# Editing a minibinder against a Verrucomicrobiaceae DUF4878 domain-containing protein

Target sequence: MLAVSVSLSGCGSKKHKSPEAVFEAAKSAMADEDMEGFMNCLTPESQDLLAGAMVMLGTMMKGLAALGGEDADAQQSMSKIGKVLEDHGLTEDAMKKMEGADESDPASAMKRLVEPVKDKAAFVGDMFEVFSGMEDGAAVQKDFQFKGTLKDIKIDGDSASAVLEDGGTSDPFQFKKVKGSWLIHLDPSELAGGFPGN

Starting binder, 86 residues: QRRGDFSFLSRYFRLRREIADAIKRLPDPEDYADLARKFFKRFFRLFRALFRALGNPSGRSSLAEAIHEAMQDFIDDTERDLERLQ

The site on this DUF4878 domain-containing protein is mostly helical and rich in methionine, leucine and phenylalanine, with acidic residues such as Glu99, Asp136 and Asp143 alongside. The binder meets it mainly through helices 2, 3 and 4. All structures, and all verdicts on whether an edit strengthens, weakens or preserves binding, are computed rather than measured.

Each design is made from the running best, initially the starting binder, and compared with it.

## F13Y

F13Y is predicted to be neutral. In binder helix 2, Phe13 lies against target Met95, Met98 and Glu99. The more polar tyrosine keeps Glu99 but trades the methionines for target Leu113, apparently an even exchange. The edit is not kept.

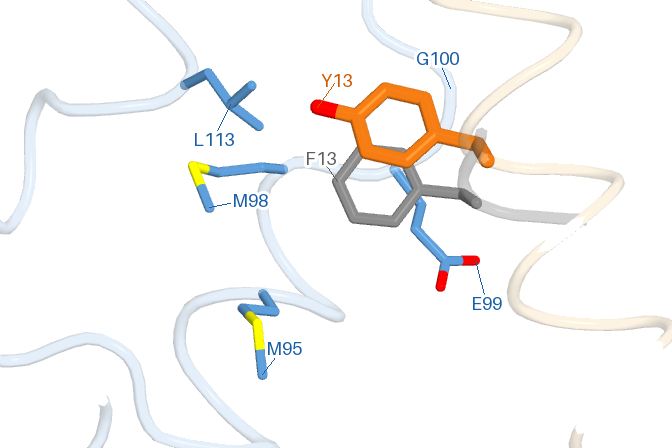
F13Y near target Met95, Met98, Glu99 and Leu113, with the old side chain gray, the new one orange and target residues blue. Throughout, dashed lines are the polar contacts of just the one model drawn; some don't hold up in repeat predictions, and the text doesn't count them.

## F8Y, F43L and A53R

With F8Y, F43L and A53R, predicted affinity is about the same. Binder position 8 leaves target Met56 and Met110 for Pro106 and Phe195, while position 43 exchanges target Leu57 for Met60. Binder Arg53 adds a salt bridge to target Asp171, yet the set brings no net gain and is dropped.

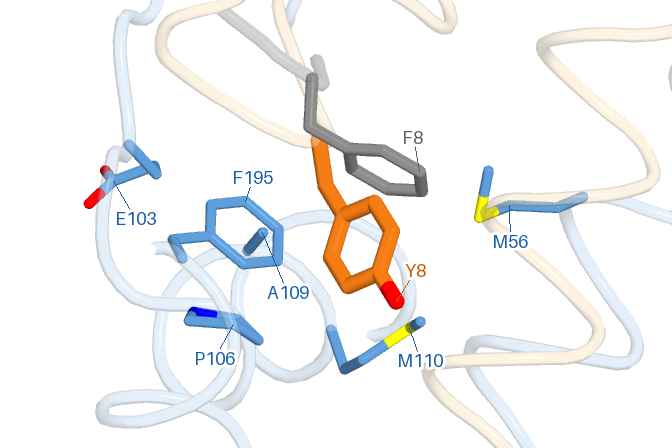
F8Y with target Met56, Pro106, Met110 and Phe195.

## F13W

F13W is predicted to be harmless, with no clear benefit. The larger ring retains target Met95, Met98 and Glu99 and also reaches Leu113. Nearby, binder Arg16 loses its salt bridge to target Glu99, which may offset the added contact. The running best stands.

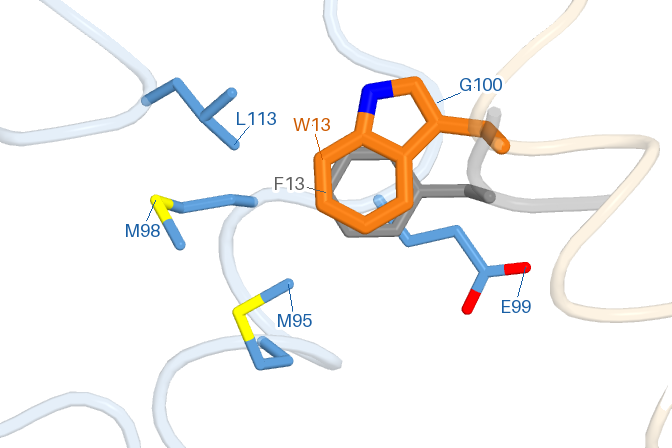
F13W beside target Met95, Met98, Glu99 and Leu113.

## R17V, A53L and P57L

Predicted binding is essentially unchanged by R17V, A53L and P57L. Binder positions 17 and 53 have no lasting contact before or after. In the binder's loop, Leu57 keeps the proline's contact with target Phe173 but loses Phe146. None of these edits goes forward.

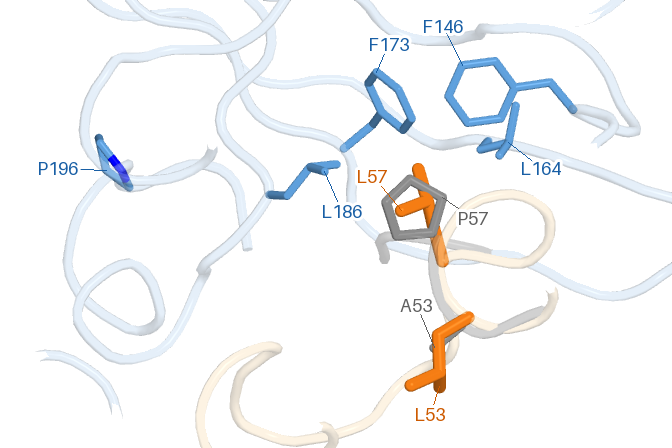
P57L and A53L with target Phe146, Phe173 and Leu186.

## F8L and F39I

Together, F8L and F39I are predicted to be beneficial. Both replace rings with smaller aliphatic groups. Binder Leu8 keeps target Met56 but loses Met110, and binder Ile39 keeps target Leu64 but loses Leu67. Meanwhile, binder Phe40 gains target Met78 and binder Phe47 gains target Phe128, so helix 3 may settle more comfortably. Neither edit can be credited alone, and both enter the running best.

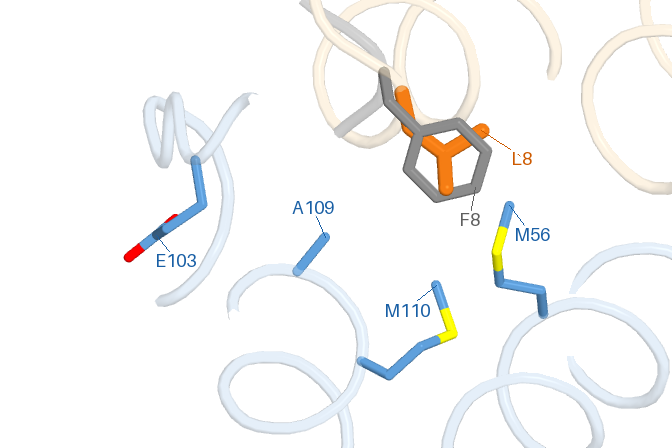
F8L near target Met56, Ala109 and Met110.

## L9F and F43E

The pair L9F and F43E is predicted to be tolerated, without improvement. The binder shifts, and its position 9 moves from target Ala101, Ala109 and Leu113 to Met56 and Pro106. Binder Glu43 lies against target Leu57, Met60 and Met61. A charge among such nonpolar neighbors is usually costly, and the contacts do not explain the tolerance. Neither edit is retained.

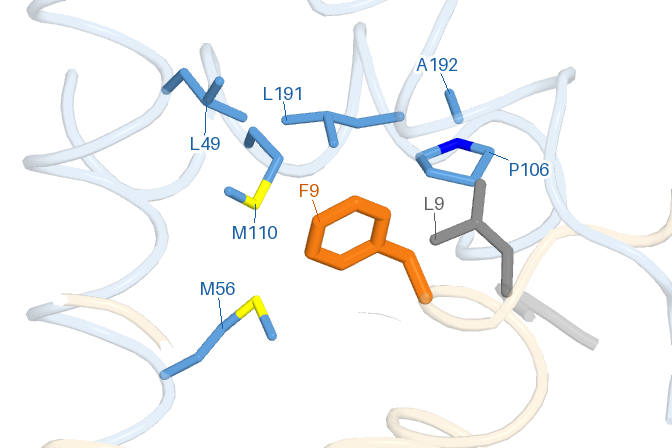
L9F with target Met56 and Pro106, the old binder overlaid on the new pose.

## L9A

L9A lowers predicted affinity. Binder Leu9 rests against target Ala101, Ala109 and Leu113, whereas alanine only grazes the surface. The binder moves, and its Arg16 loses the salt bridge to target Glu92. A lone methyl group seems too small to seat this end of helix 2, so leucine stays.

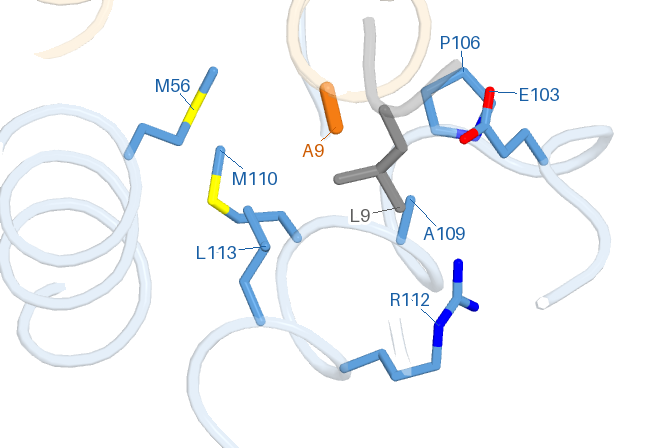
L9A among target Met56, Pro106, Ala109 and Leu113.

## S10G, A64E and F74Y

Combining S10G, A64E and F74Y is predicted to be harmful. In helix 4, binder position 64 leaves target Leu49 for Pro106, and binder Ile67 also loses Leu49. Binder Tyr74 adds target Leu64. Binder position 10 has no consistent contact either way, though glycine could loosen its helix. The cause cannot be isolated, and the set is discarded.

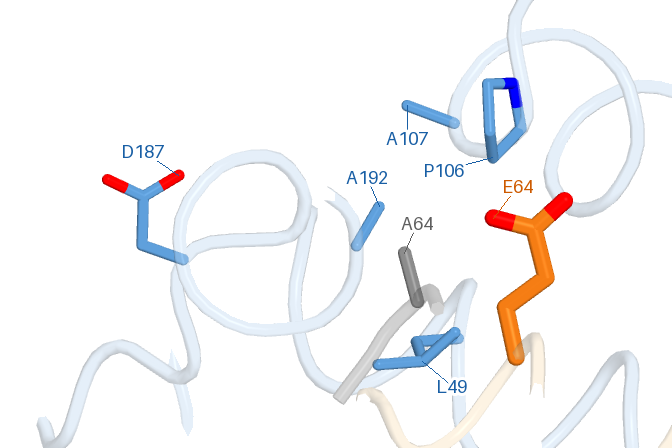
A64E near target Leu49, Pro106 and Asp187.

## L8I and L54K

With L8I and L54K, predicted binding is weaker. Binder Ile8 still touches target Met56. Binder Lys54, however, gives up the leucine's contact with target Leu50 and only brushes Asp166 and Asp171 as the binder repositions. Losing that nonpolar contact is a plausible cause, though neither edit is tested alone. Both are dropped.

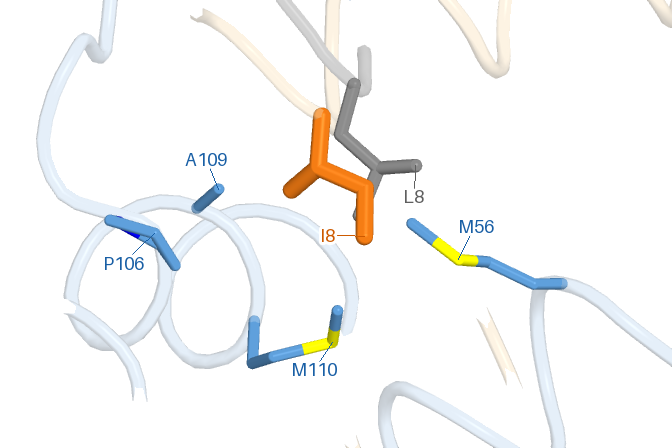
L8I beside target Met56, Pro106 and Met110.

## S10F and R48N

S10F with R48N is predicted to be deleterious. Binder Asn48 still meets target Val140 but, being short and uncharged, loses the arginine's salt bridge to target Asp143. Binder Phe10 finds no stable partner, and binder Glu65 comes near the like-charged target Glu190. Poorer electrostatics may contribute, and the running best is unchanged.

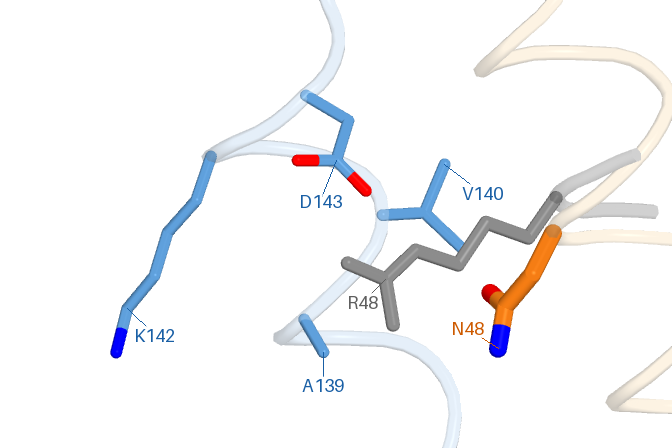
R48N with target Val140 and Asp143.

## F43I

F43I makes predicted binding much stronger. In binder helix 3, Phe43 touches target Leu57 and Met61, and isoleucine keeps both while adding Met60 and Phe131. Binder Phe40 also gains target Leu64 and Asp136.

The compact, beta-branched shape probably fits this patch better than a flat ring. Leucine and glutamate also reach target Met60 in their combined designs, but not Phe131, suggesting that shape matters beyond hydrophobicity. F43I joins the running best.

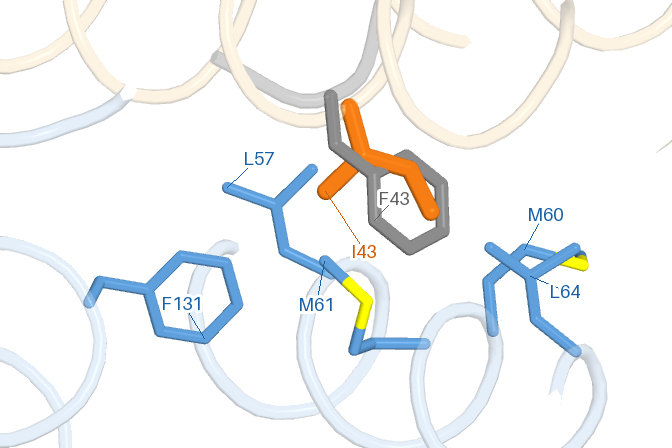
F43I among target Leu57, Met60, Met61 and Phe131.

## S58H

S58H leaves predicted affinity about level. Serine and histidine at this binder loop position both merely skim target Asp171, so the ring seems to have little to engage. Serine stays.

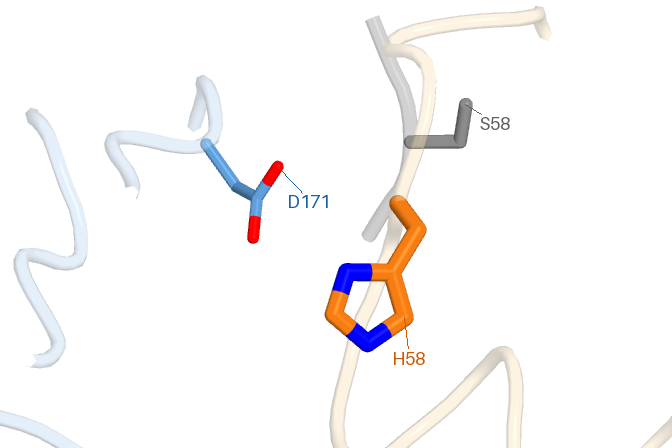
S58H beside target Asp171.

## L9V, I19L and G55A

Predicted affinity is higher with L9V, I19L and G55A. Binder Val9 keeps target Ala109 and Leu113 and trades Arg112 for Met98 and Ala101; unlike alanine, it appears large enough for this spot. Binder Leu19 firms up a marginal contact with target Met60. Binder Ala55 meets target Phe144, replacing the glycine's backbone hydrogen bond to target Lys147. The gain belongs to the set, and all three edits are carried forward.

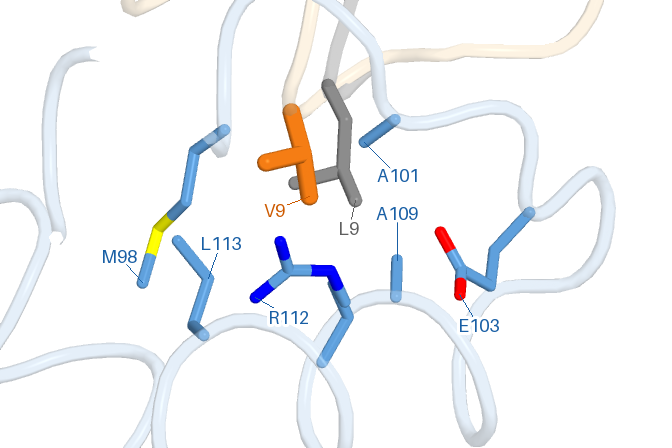
L9V with target Met98, Ala101, Ala109 and Leu113.

## R48F

R48F is predicted to be severely damaging. In the running best, binder Arg48 hydrogen-bonds to the backbone of target Asp136. Phenylalanine instead lies among target Phe128, Phe131, Val140 and Phe144, a surface already served by binder Phe47 and Phe51. The binder shifts, and its Val9 and Ser10 lose contacts with target Met98 and Glu99. The new ring may gain its place at the expense of the wider fit, and the edit is rejected.

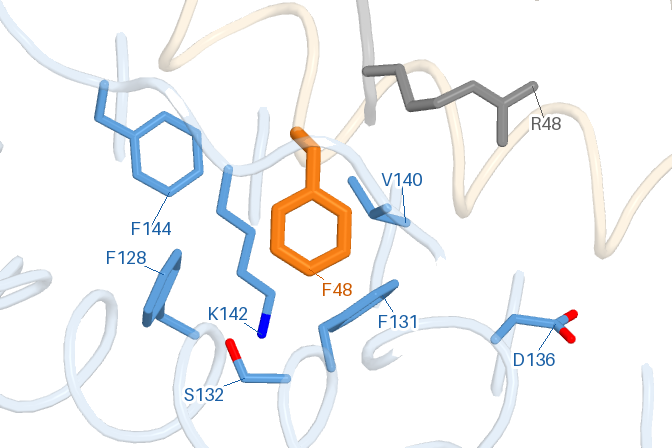
R48F among target Phe128, Phe131, Asp136, Val140 and Phe144.

## F6S, F44L and S62N

F6S, F44L and S62N give far weaker predicted binding. Binder Leu44 keeps target Phe131 and Met134 but loses the ring's reach to Met61, Asp136 and Gly137. Binder Asn62 lacks the serine's hydrogen bond to target Asp187, while binder position 6 has no regular contact either way. Either loss could matter, and the edits are set aside.

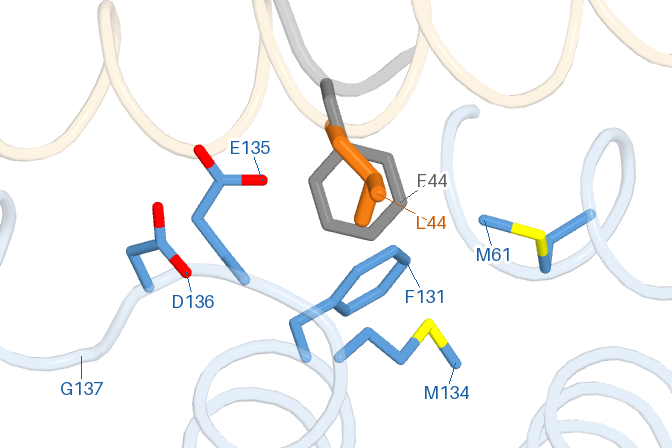
F44L near target Met61, Phe131, Met134 and Asp136.

## F6T, F13M and F44I

The combination of F6T, F13M and F44I is predicted to be harmful. Binder Met13 loses target Thr59 and Leu113, binder Ile44 loses target Met61 and Gly137, and binder Thr6 stays unengaged. The rings at 13 and 44 probably cover their patches better, though their roles cannot be separated. The running best is retained.

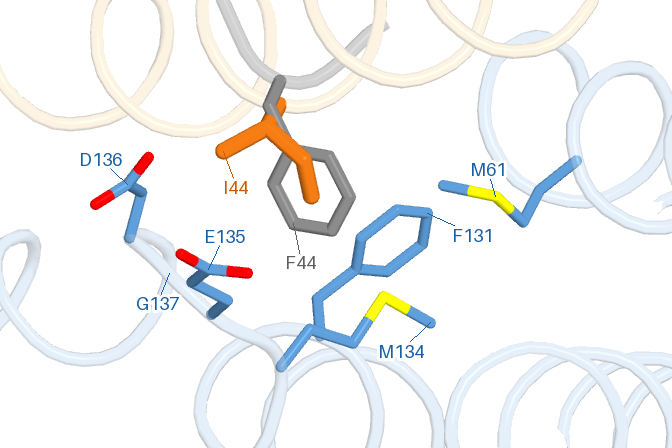
F44I with target Met61, Phe131, Met134 and Gly137.

## The final design

The overall best carries F8L, L9V, I19L, F39I, F43I and G55A. Its predicted binding is far stronger than the starting binder's, and its interface is modelled with confidence.

Final sequence: QRRGDFSLVSRYFRLRRELADAIKRLPDPEDYADLARKIFKRIFRLFRALFRALANPSGRSSLAEAIHEAMQDFIDDTERDLERLQ

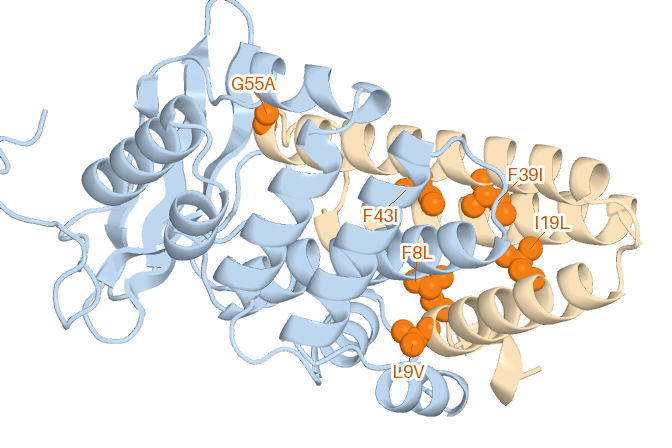
The final complex, with the target pale blue, the binder pale orange and side chains that differ from the start as orange spheres.

## What this target wants from a binder

The predictions favor a closely fitted nonpolar face on binder helix 3. The clearest preference is isoleucine at binder position 43, against target Leu57, Met60, Met61, Leu64 and Phe131. Binder Phe40, Phe44, Phe47 and Phe51 supply broad aromatic contact. Of these, only Phe44 is varied, and both designs that shrink it have lower predicted affinity, though each includes other edits.

On binder helix 2, the predictions favor a medium aliphatic residue at 9 and accept several aromatic residues at 13. Binder Leu8 with Ile39, and Val9 with Leu19 and Ala55, are supported as sets. Results from combined edits also suggest keeping binder Leu54 and Ala64 nonpolar, facing target Leu50 and Leu49, and keeping binder Ser62 to hydrogen-bond with target Asp187. Arginine is favored at binder position 48, near target Asp136 and Asp143.

The predictions argue against trimming binder position 9 to alanine and, more strongly, against phenylalanine at 48, where added local contact comes with a shift of the whole binder.